# A minibinder against membrane protein EE50

The target was membrane protein EE50, from an unclassified Proboscivirus.

Target sequence: MKLTHHTGNLKIFIYCCVFFIYIALNQQKGVMSIQTITRTNIRNESVSLGGNITFGVNASNYQMVAWMHNSSQIIVHWDGGKHRVTRPNVKSETPTHITILNAGFNDSGLYTLIVFTNLSSTKYFFLNVNGTDGI

Starting binder: MDIYSLEIDEDDKNKKEKIEVPIPSKARSAFFKIKGFVIVAFKKGKGYQFAVVKGDRSYPVKPKKLN

The two are predicted to dock like this:
């Protein structure tokens, strides 16, 4: 009795077992590796309803700055010449900082800062506006 | 009008997207919202540098000028 067919079945079984383990580990590793490569560092900020808050980064030698809220339209833009702010309750005295005045619940959410120097840099801020409910 | 092909590496989803953006030839900066990406361009030398964001993530981008 020859065992040659047993060797072929063992290779297929080993490949199947290793393949399932490899897929499971690589899916978890792939997600972790992707998240590590594109790491999101979100700074949490908090303000009481109707309060004022300023947040941002200390940066120098920037050539362009943009702020957006909840991945929507740009609400602050500075390009070395013009400094535009598109929301009435938003100020930006220094391009790398944003001030929310008289904060409402609509001001809560993700703020994204994009800074161009020699490289682009992206920073994330999550603003929570705390207040008493009307319930 | 300068036309750029952007290869966006959605590395969290292990896929690549190609998006073409038209930039007015003398613009210092430009903004686009396409396929859920927000794309920010800023003049650098003869071309543009790009930032690409979607939700709370930023993505690597390889720009190529088509014209």
């Amino acid at each position: 009795m020859k065992l040659t067919h047993h060797t072929g079945n063992l290779k297929i079984f080993i490949y199947c077992c290793v393949f399932f383990i490899y897929i499971a580990l690589n899916q978890q590793k792939g997600v972790m590796s992707i998240q590590t490569i594109t790491r999101t560092n979100i700074r949490n900020e908090s303000v009481s309803l109707g309060g004022n808050i300023t947040f941002g980064v200390n940066a120098s030698n920037y050539q362009m700055v943009a702020w957006m809220h909840n991945s929507s339209q740009i609400i602050v833009h500075w390009d070395g010449g013009k400094h535009r702010v598109t929301r009435p309750n938003v100020k930006s005295e220094t391009p790398t900082h944003i001030t929310i005045l008289n904060a409402g619940f609509n001001d809560s959410g993700l703020y994204t800062l994009i800074v161009f120097t020699n490289l682009s840099s992206t920073k994330y801020f999550f603003l929570n506006v705390n207040g008493t409910d009307g319930i | 009008m300068d036309i750029y092909s952007l290869e966006i590496d959605e590395d969290d989803k292990n896929k690549k997207e190609k998006i073409e953006v038209p930039i007015p030839s003398k613009a210092r900066s430009a903004f686009f919202k396409i396929k859920g990406f927000v794309i920010v361009a800023f003049k650098k030398g003869k071309g543009y540098q790009f930032a690409v964001v979607k939700g709370d993530r930023s993505y690597p981008v390889k720009p190529k000028k088509l014209n």

What each substitution did was deduced from modelled complexes, so the structures and outcomes here are all computed rather than measured.

## The central strands and their rim

Round 1 tried D12N/V53G, which came out far behind the starting design in the prediction. The binder's Val53, on its fifth strand, had rested against the target's Met68, whereas its loop residue Asp12 only grazed the target's Ile34. The variant could not be placed on the target with confidence. Glycine removes a hydrophobic contact and tends to loosen a strand, making V53G the likelier culprit, though neither substitution was tested alone.

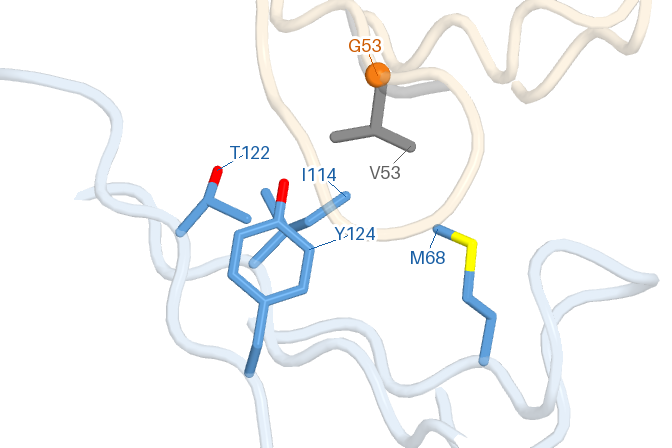
V53G overlaid on the earlier pose near the target's Met68 and Ile114, with the old side chain gray, the new one orange and target residues blue. The close-ups each come from a single predicted structure, whose polar contacts are dashed; the text counts only contacts that most of the models share.

In round 2, R28D/F42P also fell far behind. The binder's loop residue Arg28 had formed a salt bridge with the target's Asp79 and a hydrogen bond to its backbone, while Phe42, on the fourth strand, lay against the target's Gln63, Met64 and Phe116. No reliable complex emerged. Aspartate would set like charges face to face, and proline lacks the backbone NH needed for strand pairing, so either could have been responsible.

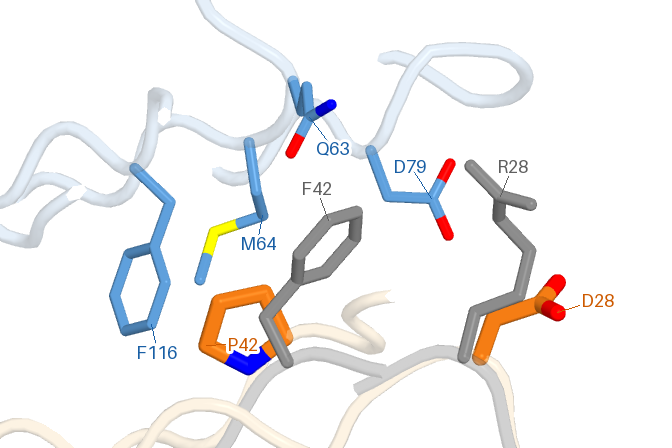
R28D/F42P overlaid on the earlier pose, with the target's Gln63, Met64, Asp79 and Phe116.

K44Q, in round 3, left the prediction about level and was not kept. Further along the binder's fourth strand, Lys44 had hydrogen-bonded to the backbone of the target's Asn118; glutamine bonded to the target's Gln63 instead. One polar contact replaced another, and the positive charge seemed dispensable.

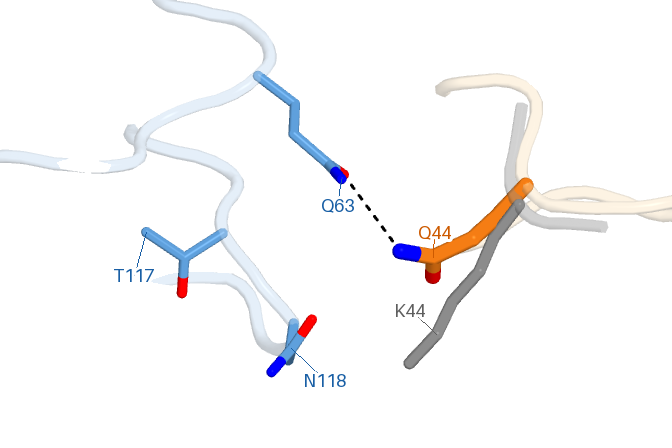
K44Q beside the target's Gln63, Thr117 and Asn118.

Round 4 introduced V38W, which came out ahead and became the best design so far. Val38, on the binder's fourth strand, had reached only the target's Met68. Tryptophan kept that contact, spread across the target's Ser71, Ser72 and Ile74, and hydrogen-bonded to the Ser71 backbone. The binder shifted, bringing its Phe31 against the target's Ala66. The indole probably suited this spot because it offers both a broad nonpolar face and an NH for the polar edge.

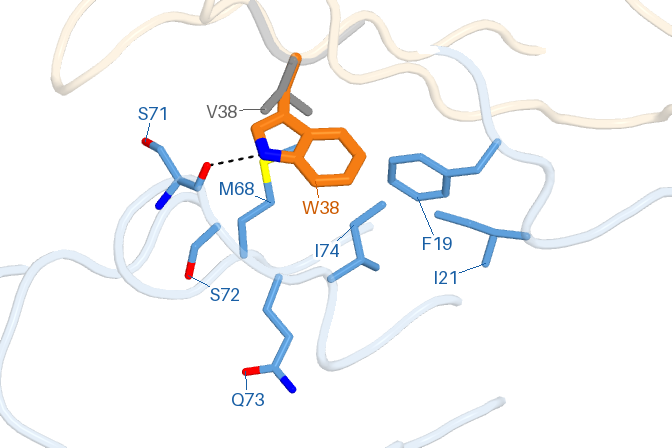
V38W with the old binder overlaid on the new pose, near the target's Met68, Ser71, Ser72 and Ile74.

## Around the target's Phe116 and His77

With Q49F/F50E in round 5, the prediction dropped far behind the V38W design. On the binder's fifth strand, Gln49 had leaned on the target's Phe116, and Phe50 had just brushed the target's Phe116 and Ser120. The model found no convincing arrangement for the variant. Since strand side chains alternate direction, Phe50 may have supported the binder's own core, where glutamate would be costly, but the two effects could not be separated.

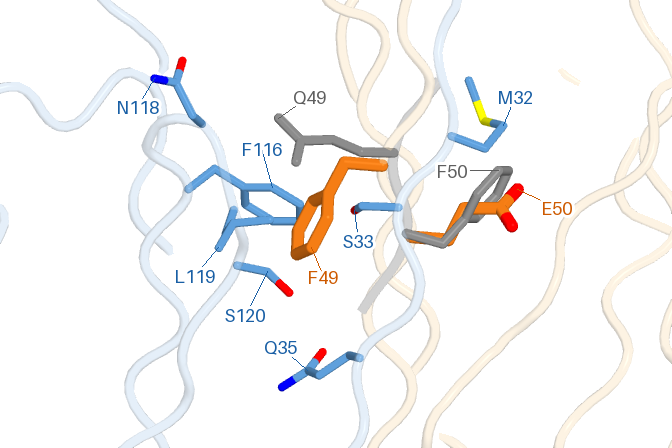
Q49F/F50E overlaid on the earlier pose, near the target's Phe116, Asn118, Leu119 and Ser120.

Round 6, D11I/Q49R, came out behind. The binder's Arg49 preserved the contact with the target's Phe116 and added hydrogen bonds to Gln63 and the Thr117 backbone. In the binder's loop, Asp11 had scarcely reached the target's Thr38, and isoleucine made no lasting contact. As the pose moved, the binder's Val40 met the target's Met64, but its Lys44 lost the bond to the Asn118 backbone. These exchanges did not clearly explain the setback, but they showed that extra hydrogen bonds need not improve a design.

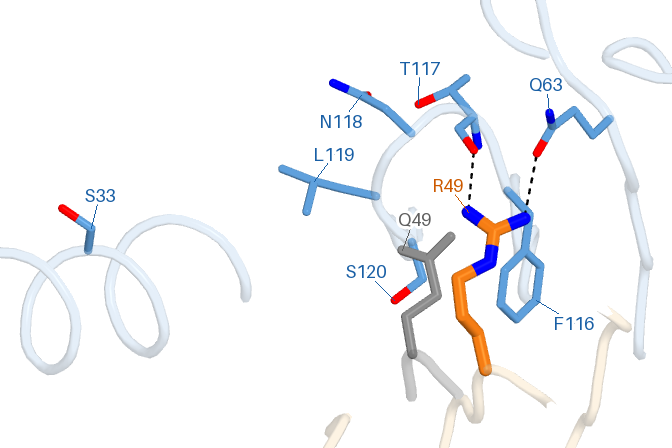
Q49R among the target's Gln63, Phe116, Thr117 and Asn118.

Round 7 combined K26Y/R28Y/F31D and landed far behind, with no dependable pose. In the binder's loop, Lys26 had made no persistent contact and Arg28 had bonded to the backbone of the target's Asp79. Phe31, on the third strand, had covered the target's Ala66, Ile74 and His77. Burying a carboxylate on that largely nonpolar patch was the most obvious liability, although the tyrosines may have contributed.

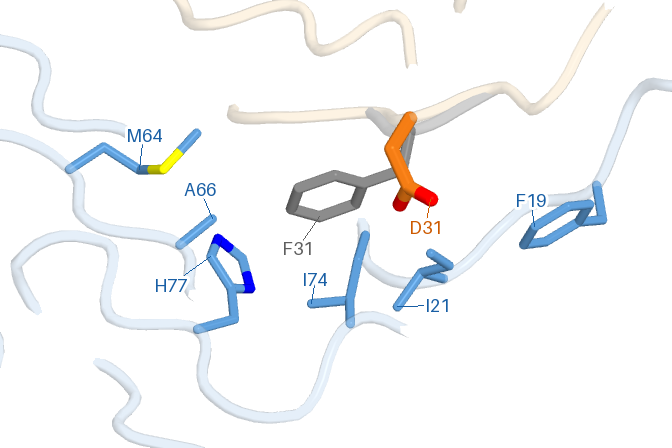
F31D overlaid on the earlier pose, facing the target's Ala66, Ile74 and His77.

F42S/K44Q came out ahead in round 8, and both substitutions joined V38W in the best design so far. The binder's Ser42 still touched the target's Met64 and Phe116 but no longer Gln63. Its Gln44 only skimmed the target's Gln63, Thr117 and Asn118, without lysine's backbone bond.

The binder settled differently, with its Ser29 and Val40 now against the target's Met64 and Ser29 hydrogen-bonded to Asp79. In exchange, its Arg28 lost the bond to the Asp79 backbone, and its Trp38 left the target's Ser72. Removing the bulky ring plausibly let the sheets sit closer. K44Q had been neutral earlier, which pointed toward F42S, but serine was never tried alone.

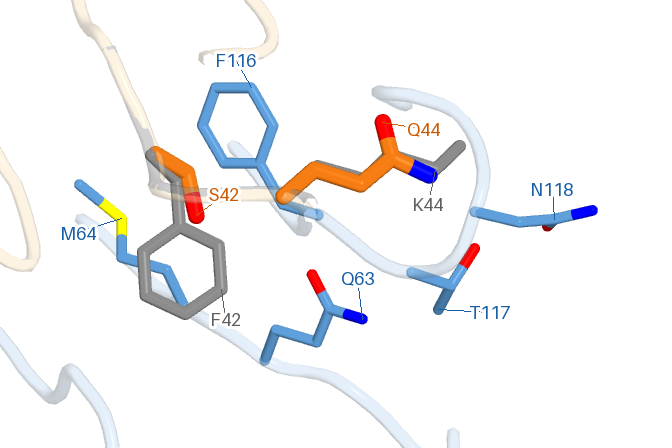
F42S/K44Q with the old binder overlaid on the new pose, near the target's Gln63, Met64, Phe116 and Asn118.

## The Met68 patch and the binder's periphery

Round 9 made the single substitution W38Q, which put the design far behind. The binder's Trp38 had lain on the target's Met68 and Ser71 and bonded to the Ser71 backbone; with glutamine, the docking became uncertain. An amide can donate a hydrogen bond too, so the missing ingredient was probably the nonpolar surface.

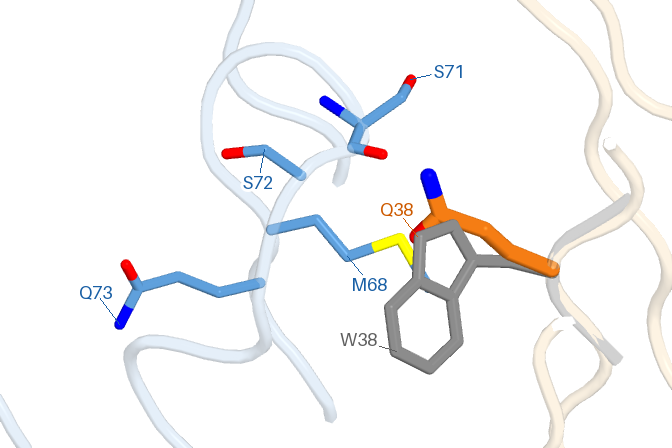
W38Q overlaid on the earlier pose, beside the target's Met68, Ser71 and Ser72.

W38T, in round 10, likewise trailed by a wide margin and gave no trustworthy complex. Threonine is too short to span the target's Met68 and Ser71 as tryptophan had. The similarly sized valine had been tolerated in the starting binder, so the polar hydroxyl, or a greater reliance on Trp38 after round 8, may also have mattered.

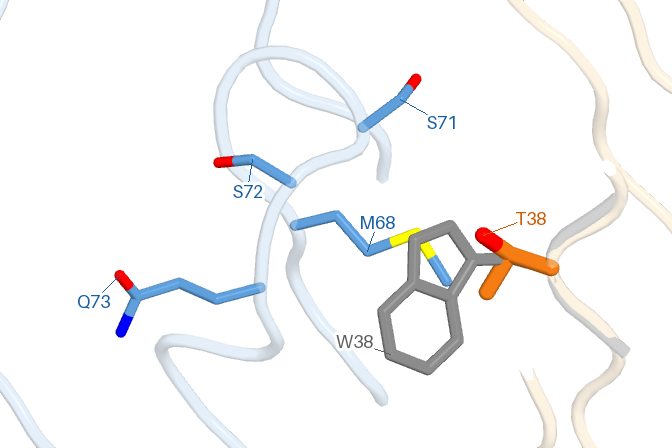
W38T overlaid on the earlier pose, beside the target's Met68, Ser71 and Ser72.

Round 11 brought P22S/A27E/P60K, which moved ahead in the prediction, and all three were carried forward. Binder position 22, on the second strand, and loop position 60 had no stable target contact before or after. Glu27, also in a loop, came just within reach of the target's Lys82, which alanine had not. Elsewhere, the binder's Lys33 gained a hydrogen bond to the backbone of the target's Ser71. Replacing two prolines might have relaxed the binder's backbone, but contacts at the substituted sites did not account for the gain.

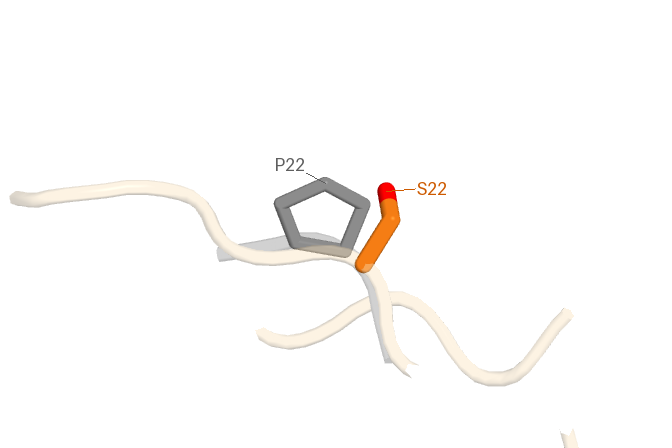
P22S on the binder, with no target residue near enough to be drawn.

## The surface spanning Met64, Ile114 and Phe116

In round 12, S29R/Q44R/V53L came out far behind the round 11 design. By then the binder's Ser29, on the third strand, sat against the target's Met64 and hydrogen-bonded to His77 and Asp79. Its Gln44 bonded to the target's Asn118 backbone, and its Val53 touched Met68 and Ile114. The variant had no well-defined pose. All three replacements were larger, and arginine in the small space held by Ser29 seemed especially likely to crowd the interface.

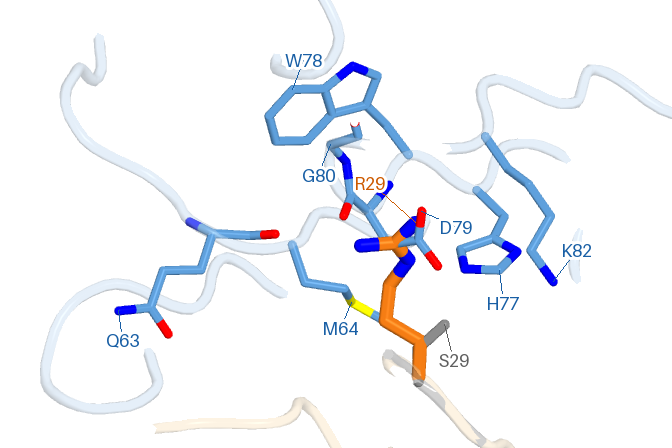
S29R overlaid on the earlier pose, among the target's Met64, His77 and Asp79.

A41F alone, in round 13, left the design far behind. Ala41, on the binder's fourth strand, had hardly touched the target's Met64, and phenylalanine merely grazed Met64 and Phe116. The binder's Gln44 came against the target's Gln63, but Gln44 and Gln49 lost their bonds to the backbones of the target's Asn118 and Leu119, respectively. Lying between two target-facing residues, position 41 probably points into the binder, where a large ring could distort the sheet.

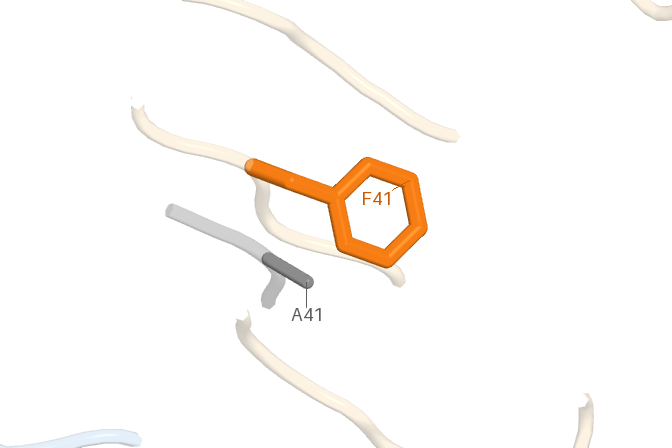
A41F on the binder, with no target residue within drawing range.

Round 14 paired S42I/Q49W, and the prediction fell far behind, without a credible placement. The binder's Ser42 had fitted against the target's Met64 and Phe116. Its Gln49 had touched the target's Phe116 and Leu119 while bonding to the Thr117 and Leu119 backbones. Tryptophan could hardly reproduce both of those bonds, and a branched isoleucine may have crowded its neighbours; either might have sufficed.

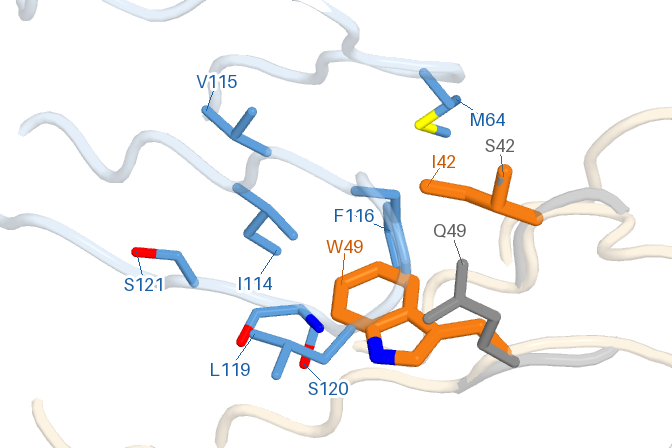
S42I/Q49W overlaid on the earlier pose, near the target's Met64, Phe116 and Leu119.

In round 15, S42D by itself came out far behind. Aspartate still touched the target's Met64 and Phe116, but the binder's Ser29 lost Met64 and its bond to Asp79, and its Trp38 lost the target's Ile74. Both phenylalanine and serine had been accommodated at binder position 42, so the likely problem was a charge stripped of water between two nonpolar side chains.

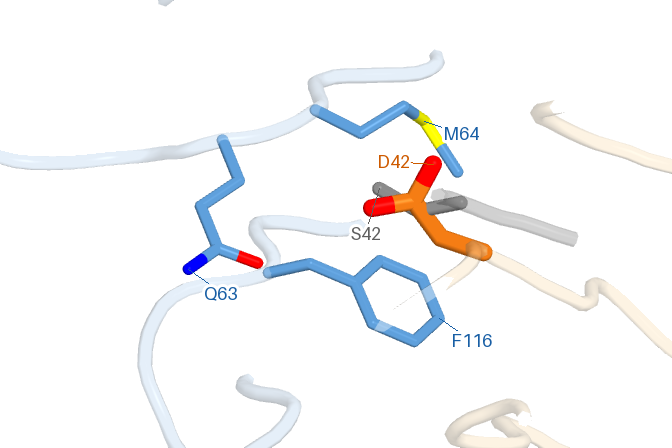
S42D beside the target's Gln63, Met64 and Phe116.

## The flanking loops and the adjoining sheet

Round 16 reversed a charge with E27K, which finished roughly even and was not adopted. The binder's Glu27 had made only glancing contact with the target's Lys82, and lysine made no sustained contact. Attraction to Lys82 was therefore unlikely to explain the gain in round 11.

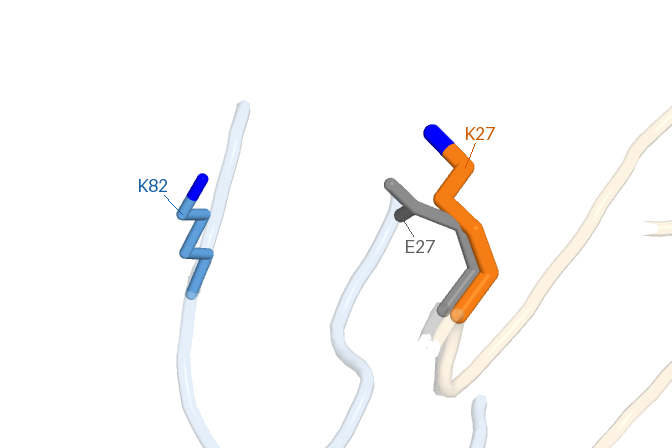
E27K near the target's Lys82.

W38F/R57Q came out behind in round 17. The binder's Phe38 kept the target's Met68 and Ile74 and traded Ser71 for Ser72, but its ring had no NH to bond to the Ser71 backbone. On the binder's sixth strand, Gln57 retained arginine's backbone bond to the target's Tyr124. Also gone were the links from binder Ser29 to target Asp79, from Phe31 to Ala66, and from Lys33 to the Ser71 backbone. This suggested that the indole helped hold the pose, although R57Q could have shared the blame.

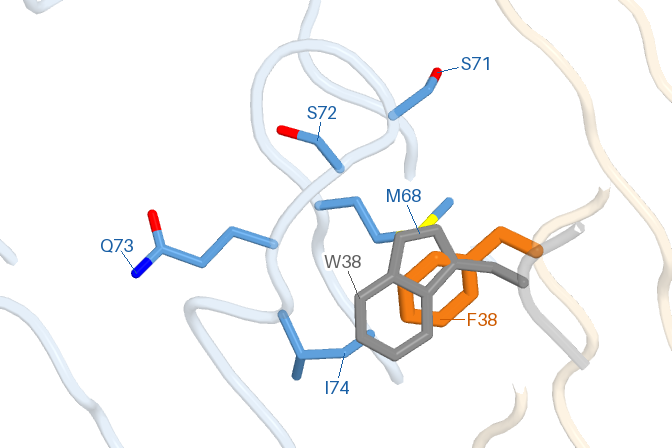
W38F beside the target's Met68, Ser71, Ser72 and Ile74.

Round 18 tried S29A/V40L/V53I and came out far behind. The binder's Ala29 stayed on the target's Met64 but lacked the hydroxyl that had bonded to His77 and Asp79. Its Leu40 kept the target's Ile114 and Phe116 but lost Met64, and its Ile53 kept Ile114 but lost Met68. Binder Phe31 also parted from target Ala66, Lys33 lost its Ser71 backbone bond, and Trp38 stopped resting on Ser71. These seemingly conservative substitutions together appeared to spoil a close fit.

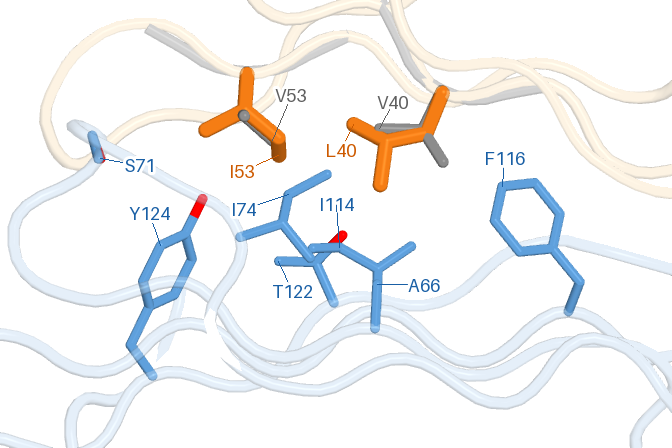
V40L/V53I with the old binder overlaid on the new pose, near the target's Ile74, Ile114 and Phe116.

## What the target wants from a binder

The best design overall was that of round 11, carrying P22S/A27E/V38W/F42S/K44Q/P60K. It came out far ahead of the start, with a confidently predicted interface.

Final binder: MDIYSLEIDEDDKNKKEKIEVSIPSKERSAFFKIKGFWIVASKQGKGYQFAVVKGDRSYKVKPKKLN

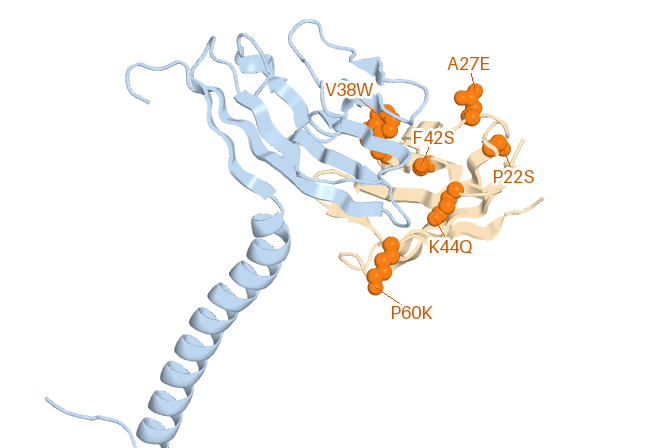
The whole final complex, with the target pale blue, the binder pale orange and side chains that differ from the start as orange spheres.

The predictions favored covering the target's nonpolar strand surface with side chains of matching size. The binder's Trp38 lay over the target's Met68 and Ile74 and bonded to the Ser71 backbone, while its Phe31 covered Met64, Ala66, Ile74 and His77. The binder's compact Val40, Ala51 and Val53 together fitted against the target's Met64, Met68, Ile114 and Phe116. A small, uncharged serine suited binder position 42.

Around that centre, the predictions favored well-placed polar groups. The binder's Ser29 bonded to the target's His77 and Asp79, and its Gln44 and Gln49 to the backbone of the target's Thr117–Leu119 loop. The binder's Arg57 and Ser58 bonded through their backbones to the target's Tyr124. Charge mattered little at binder positions 27 and 44 when changed alone.

The clearest things to avoid in the binder were a smaller polar residue at 38, a bulky ring at 41 and a negative charge at 42. On the weaker evidence of combined substitutions, the predictions also disfavored glycine or proline in the central strands, a charge at 31, replacing Ser29 or Gln49, and enlarging the valines at 40 and 53.